User: The target is a MutT/nudix family protein with this sequence: MFEYSCLTGNGSATISHFLRKTVNILRTAQHPDITDLTGSILHRKAARGIILQDNNILLMYTRRYHDYSLPGGGIDDGESLKQGLIRELEEETGARNIRNIEPMGVYEEYRPWYKPEHDIMHMLSYCYFCTIDAELDAPRFEDYEMANGMEVVWINIHEAIEHNKTIIAGSDKKGLSIDRETWLLEKIVELRGGALSD

The starting design is an 85-residue minibinder: MELSPELRRAAEALFRKVRYILSIPLGDIEDEYYSEDDRRRDIAANARRFMAANGSSREELREYYEDLGGDDEDLLENLMDALLQ

The predicted pose of the binder on its target:
């Protein structure tokens, strides 16, 4: 009875099955260079916030890559997922009074790791619907965010999706995360728009 | 072809990783700025780890690449240049 057509379901099935019993895995994406999981693995967790207001969503725009992404980031050691979510949303967007935090699900990915200490990076992105107050504080960007020209925007979610798809199709230098972020935006539309009609 | 099976697998893994690093777009890599210098350093670090583990020289990496049928001149140039810096 437990459905699931949305998992890849093979050699990594043991870990994905366990995660389904404790969390809802929305998708597992595996880089083609990863043919098995026998090497050293760096495990990372991130939390990402989904803040909707009518047909608009609060996103980060990165001028360097011309793409939209969900606000959020990596979870620090000793932090809970919700603590990390709140911290990242406050820092990146200036969101206040973050509340009604409800899980959407987890995006799982495996990619090569570029430093010699590990062969594989395994990332779990925990995505949450939340609500916030209407007014935003000033964001507190880190050095790399300022260097990449990041800014927080309210944008129509369909426009963000179409924009990102254009970048994916046309850019030789797209960022590493645009495929994940675009897939997640489409999933949000699927889950919150009810039956899809365009 | 004179490479032991273990050395062959290790060299193939190194060159695959170097190819991956060369494919990383400059500027952004999961919450970090990734510069040309960062890329060069990561290529060198991976290659030096391989060389130390296998007792190999920089010049032997070229020989391994050629023995494995490698024909990507840009990959090899980037690898050799990273090890000079």

How does it sit on the target?

Expert: It surrounds a target loop carrying Y114, which meets binder K17 and I21 from helix 1, I24, I29 and Y34 from the following loop, and D42 from helix 2. Binder K17, N46 and R49 hydrogen-bond to that target loop's backbone, while the binder's loop also reaches target Y65, R111 and Y144. All structures and binding effects here are computed, and none has been tested experimentally.

User: Taking this design as the template, does I21->V with E32->D impair binding?

Expert: No, predicted binding is left intact, and the template stays unchanged. The smaller valine still touches target Y114. The shorter D32 loses its hydrogen bond to that tyrosine, so the bond appears dispensable.

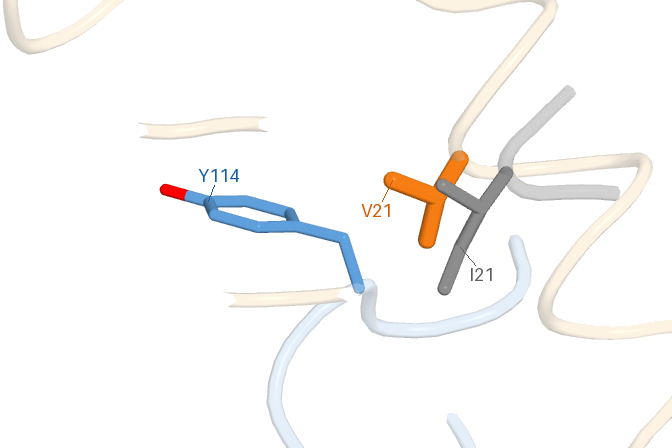
I21->V beside target Y114, with the old side chain gray, the new one orange and target residues blue. Throughout, dashed lines are the polar contacts of just the one model drawn; the discussion ignores those that don't recur across predictions.

User: Should the variant with Y33->S and A45->E bind worse than the template?

Expert: Yes, it is predicted to bind worse. Binder Y33 lies against target Y144 and A147, whereas serine only grazes Y144. E45 keeps alanine's contact with target P116. Losing the ring is a plausible cause, though the replacements are not tested separately.

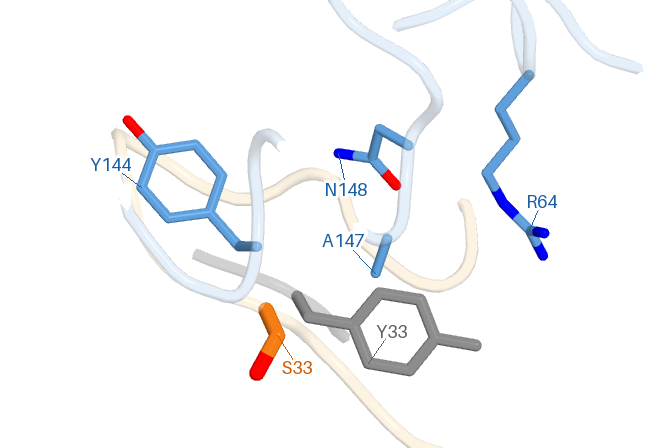
Y33->S near target Y144 and A147.

User: What is your best estimate for N46->T with R49->H: stronger, weaker or preserved binding?

Expert: Weaker, by this estimate. In helix 2, N46 and R49 hydrogen-bond to the backbone of target Y114 and P116, respectively, and both rest against P116. Threonine and histidine lose these bonds and nearly all contact, probably because their polar groups cannot reach as far.

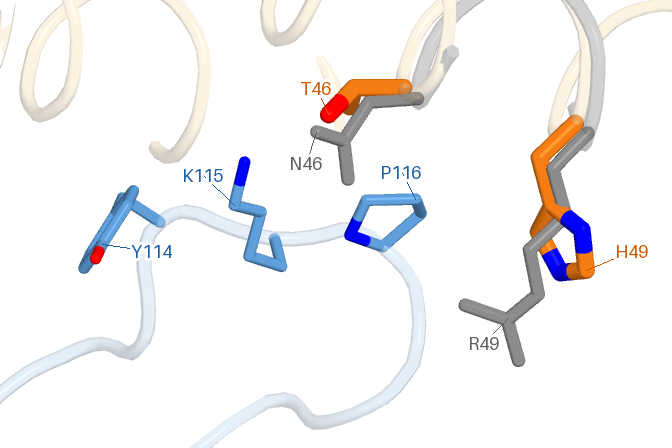
N46->T and R49->H beside target Y114, K115 and P116.

User: Do R16->K, K17->F and R19->L together impair binding?

Expert: Yes, predicted binding is severely impaired, and no reliable bound arrangement emerges. In the template, R16 touches target D33, R19 has no steady partner, and K17 bonds to the backbone of target W113, K115 and H118. Phenylalanine's side chain cannot donate hydrogen bonds, making K17->F the main suspect.

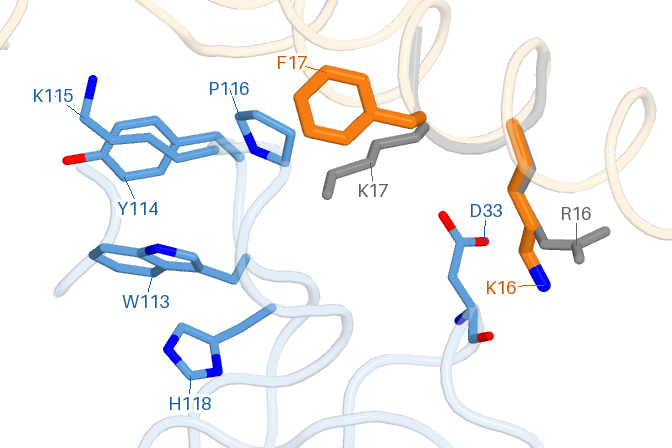
K17->F and R16->K laid onto the earlier design's pose, near target D33, W113, K115 and H118.

User: Would you expect Y33->L with N46->S to bind worse than the template?

Expert: Yes, far worse in the prediction. L33 retains the contacts with target Y144 and A147, but S46 loses the bond to target Y114's backbone and hardly reaches P116. That points toward position 46, although the contacts do not explain why this drop exceeds that of the variant containing N46->T.

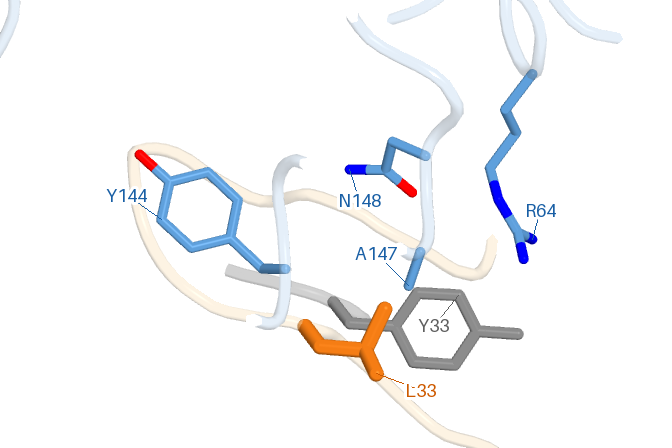
Y33->L near target Y144 and A147.

User: Does R19->G with Y20->L strengthen, weaken or preserve binding?

Expert: It greatly weakens predicted binding, leaving the binder's placement uncertain. Template Y20 rests against target H31 and P112, and leucine may be a poor substitute for its flat ring. R19 makes no lasting target contact, but glycine there could destabilize helix 1.

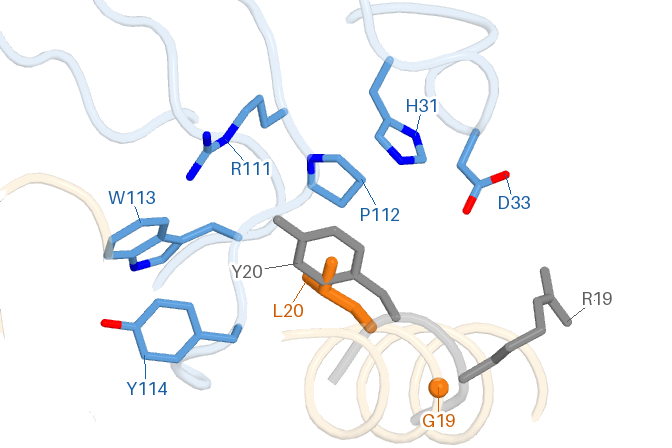
Y20->L and R19->G with target H31, D33 and P112.

User: Is binding impaired by Y20->E with D42->S?

Expert: Yes, a large loss is predicted, with no dependable model of the complex. Glutamate puts a charge where the ring meets target H31 and P112. Serine removes the acid that lies against target Y114 and pairs with target K115. Their separate effects are unresolved.

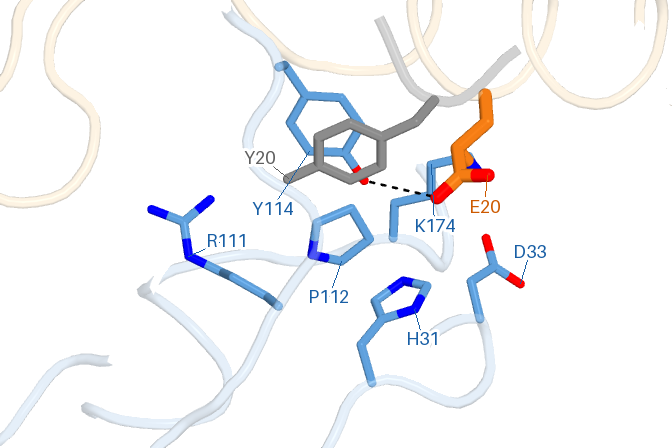
Y20->E near target H31 and P112.

User: Should the K17->M and I21->V variant bind worse than the template?

Expert: Yes, it is expected to bind far worse, and it cannot be placed with confidence. Since I21->V is tolerated alongside E32->D, K17->M is the likelier cause. Methionine has roughly lysine's length but lacks the charged amino group that bonds to the target's backbone.

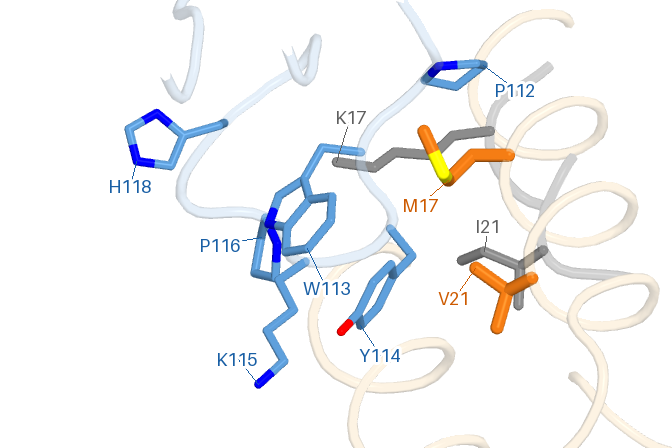
K17->M and I21->V beside target W113, Y114, K115 and H118.

User: What is your estimate for K17->R with Y33->K?

Expert: Binding weakens, by this estimate. R17 keeps the backbone bonds to target K115 and H118 and gains a salt bridge to target D119, but loses the W113 bond and Y114 contact. K33 touches target Y144 but not A147, and binder D42 comes away from Y114. Positive charge alone may not suffice at position 17, though K33 could also contribute.

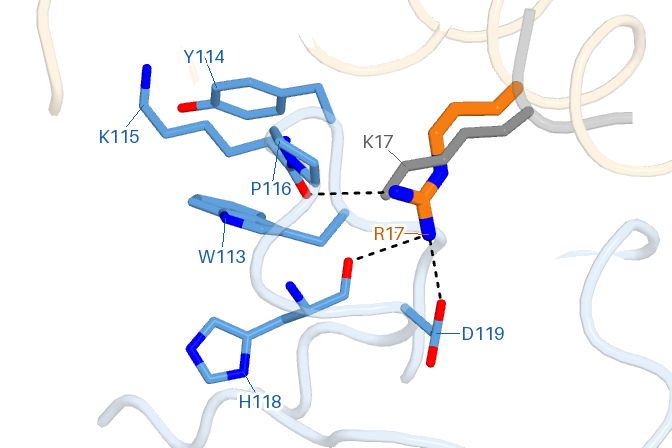
K17->R with target W113, K115, H118 and D119.

User: Do L26->E, I29->A and D42->V impair binding?

Expert: No, they improve predicted binding, and this variant becomes the template. E26 keeps its backbone bond to target Y65, while A29 and V42 still touch target Y114. Valine gives up the salt bridge to target K115, but its nonpolar surface may suit the tyrosine ring. Nearby, binder G27 gains a backbone bond to Y65, and binder D28 now touches target G175 and bonds to target L176's backbone. The binder loop may sit better, but no single replacement can be credited.

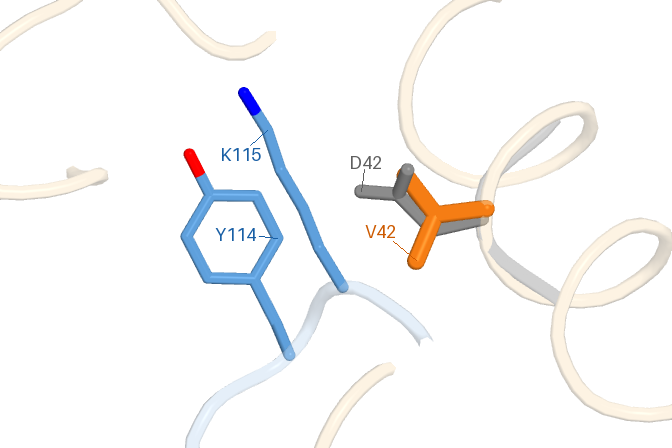
D42->V beside target Y114 and K115.

User: Should D28->W, D31->Y and V42->I make binding worse than in this new template?

Expert: No, it should be about the same by prediction, so the template stands. W28 keeps its backbone bond to target Y65 and adds contact with target S177, but loses the L176 bond. Y31 trades a salt bridge with target R44 for contacts with target W113, Y114 and L176. I42 still meets Y114, while binder Y33 leaves target Y144. Gains and losses may cancel.

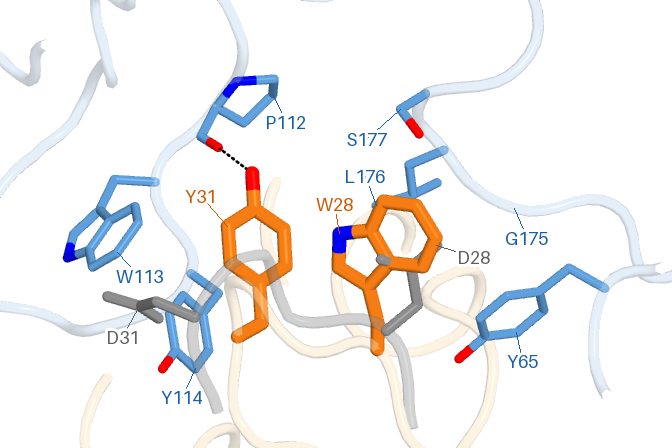
D28->W and D31->Y among target Y65, W113, Y114, L176 and S177.

User: Would I21->R, I24->N and D28->G strengthen, weaken or preserve binding?

Expert: They weaken it sharply, by this estimate, and no convincing pose remains. Both template isoleucines lie against target Y114, with I24 also touching target L176, so polar replacements probably disrupt a hydrophobic patch. Glycine also removes a side chain beside target Y65, G175 and L176 and may loosen the binder loop.

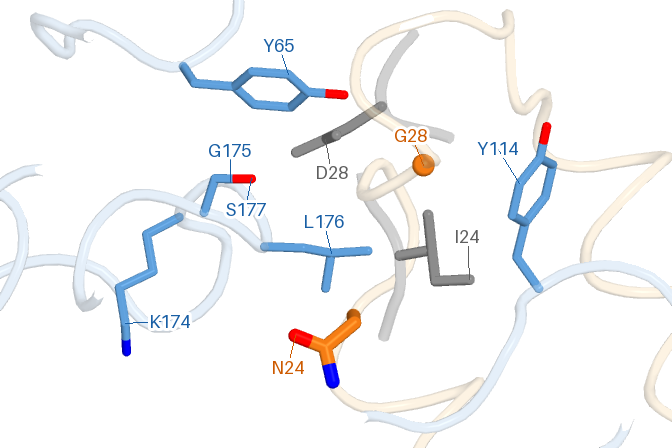
D28->G and I24->N near target Y65, Y114, G175 and L176.

User: Does K17->E with E26->D impair binding?

Expert: Yes, modelled binding is much worse, with no trustworthy placement. Glutamate reverses the charge at position 17 and cannot donate lysine's hydrogen bonds to the target's backbone carbonyls. E26 binds target Y65 through its own backbone, so shortening that side chain seems the lesser problem.

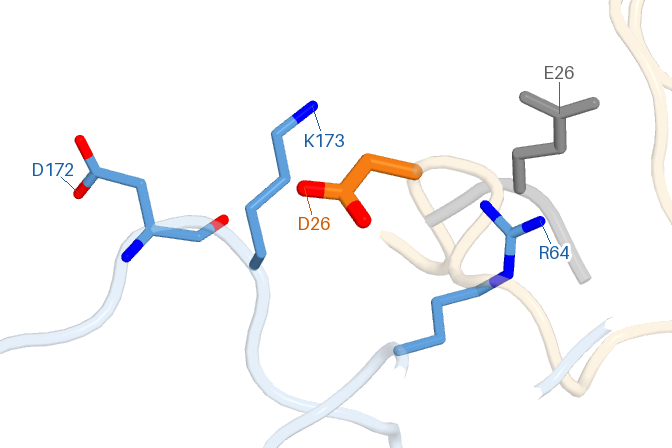
E26->D laid onto the earlier design's pose, near target R64, D172 and K173.

User: Should the variant with D28->E and Y33->P bind worse than the template?

Expert: No, it is predicted to bind better and becomes the template. E28 keeps its backbone bond to target Y65 but leaves target G175 and L176 for Y144, which P33 also touches. Elsewhere, binder D31 gains a backbone bond to Y144, P25 reaches target K173 and E30 meets target Y114, while G27 loses its Y65 bond. Proline may steady a favorable loop shape, although either replacement could be responsible.

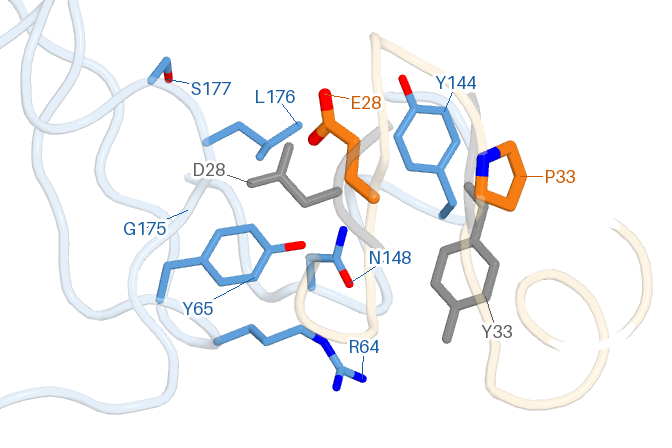
D28->E and Y33->P with target Y65, Y144, G175 and L176.

User: What is your best estimate for E30->V with N46->D?

Expert: Predicted binding is far weaker, and the bound arrangement becomes uncertain. Template E30 forms salt bridges with target R44 and R111, which valine cannot make. Aspartate resembles N46 in shape but cannot donate its hydrogen bond to target Y114's backbone. Either loss could matter.

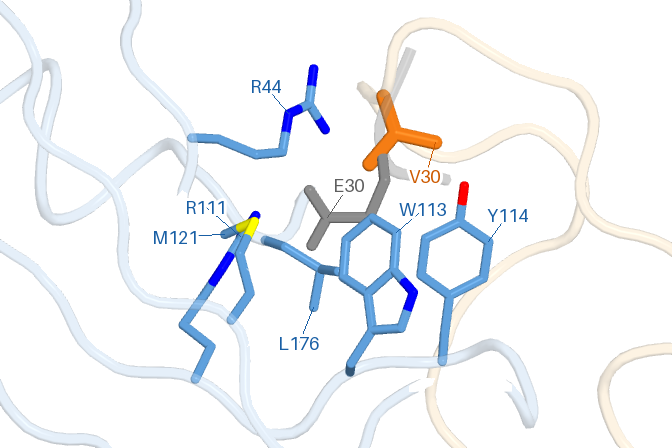
E30->V near target R44, R111, W113 and Y114.

User: Which design comes out best overall?

Expert: The one carrying L26->E, D28->E, I29->A, Y33->P and D42->V, which has a confidently modelled interface and is predicted to bind far better than the start. Its sequence is: MELSPELRRAAEALFRKVRYILSIPEGEAEDEPYSEDDRRRVIAANARRFMAANGSSREELREYYEDLGGDDEDLLENLMDALLQ

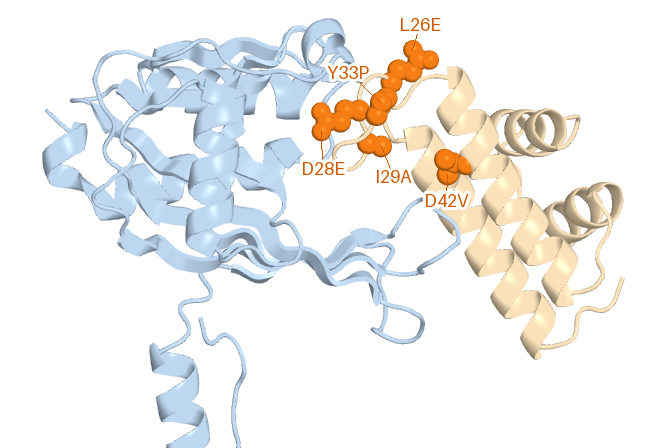
The final complex, with the target pale blue, the binder pale orange and side chains that differ from the start as orange spheres.

User: What does this target want from a binder?

Expert: The predictions favor nonpolar packing around target Y114 and hydrogen bonds to its loop's backbone. Because the replacements come in groups, individual preferences are inferences. Binder I21, I24, A29 and V42 supply the packing, while K17, N46 and R49 supply the donors. An aromatic Y20 suits target H31 and P112, and an acidic E30 suits target R44 and R111.

There is more freedom at binder positions 28, 31 and 32, and E28 with P33 is favored beside target Y144. The predictions argue against replacing K17, even with arginine, shortening or removing the donors at 46 and 49, losing the ring at 20 or the acid at 30, and putting polar side chains at 21 and 24.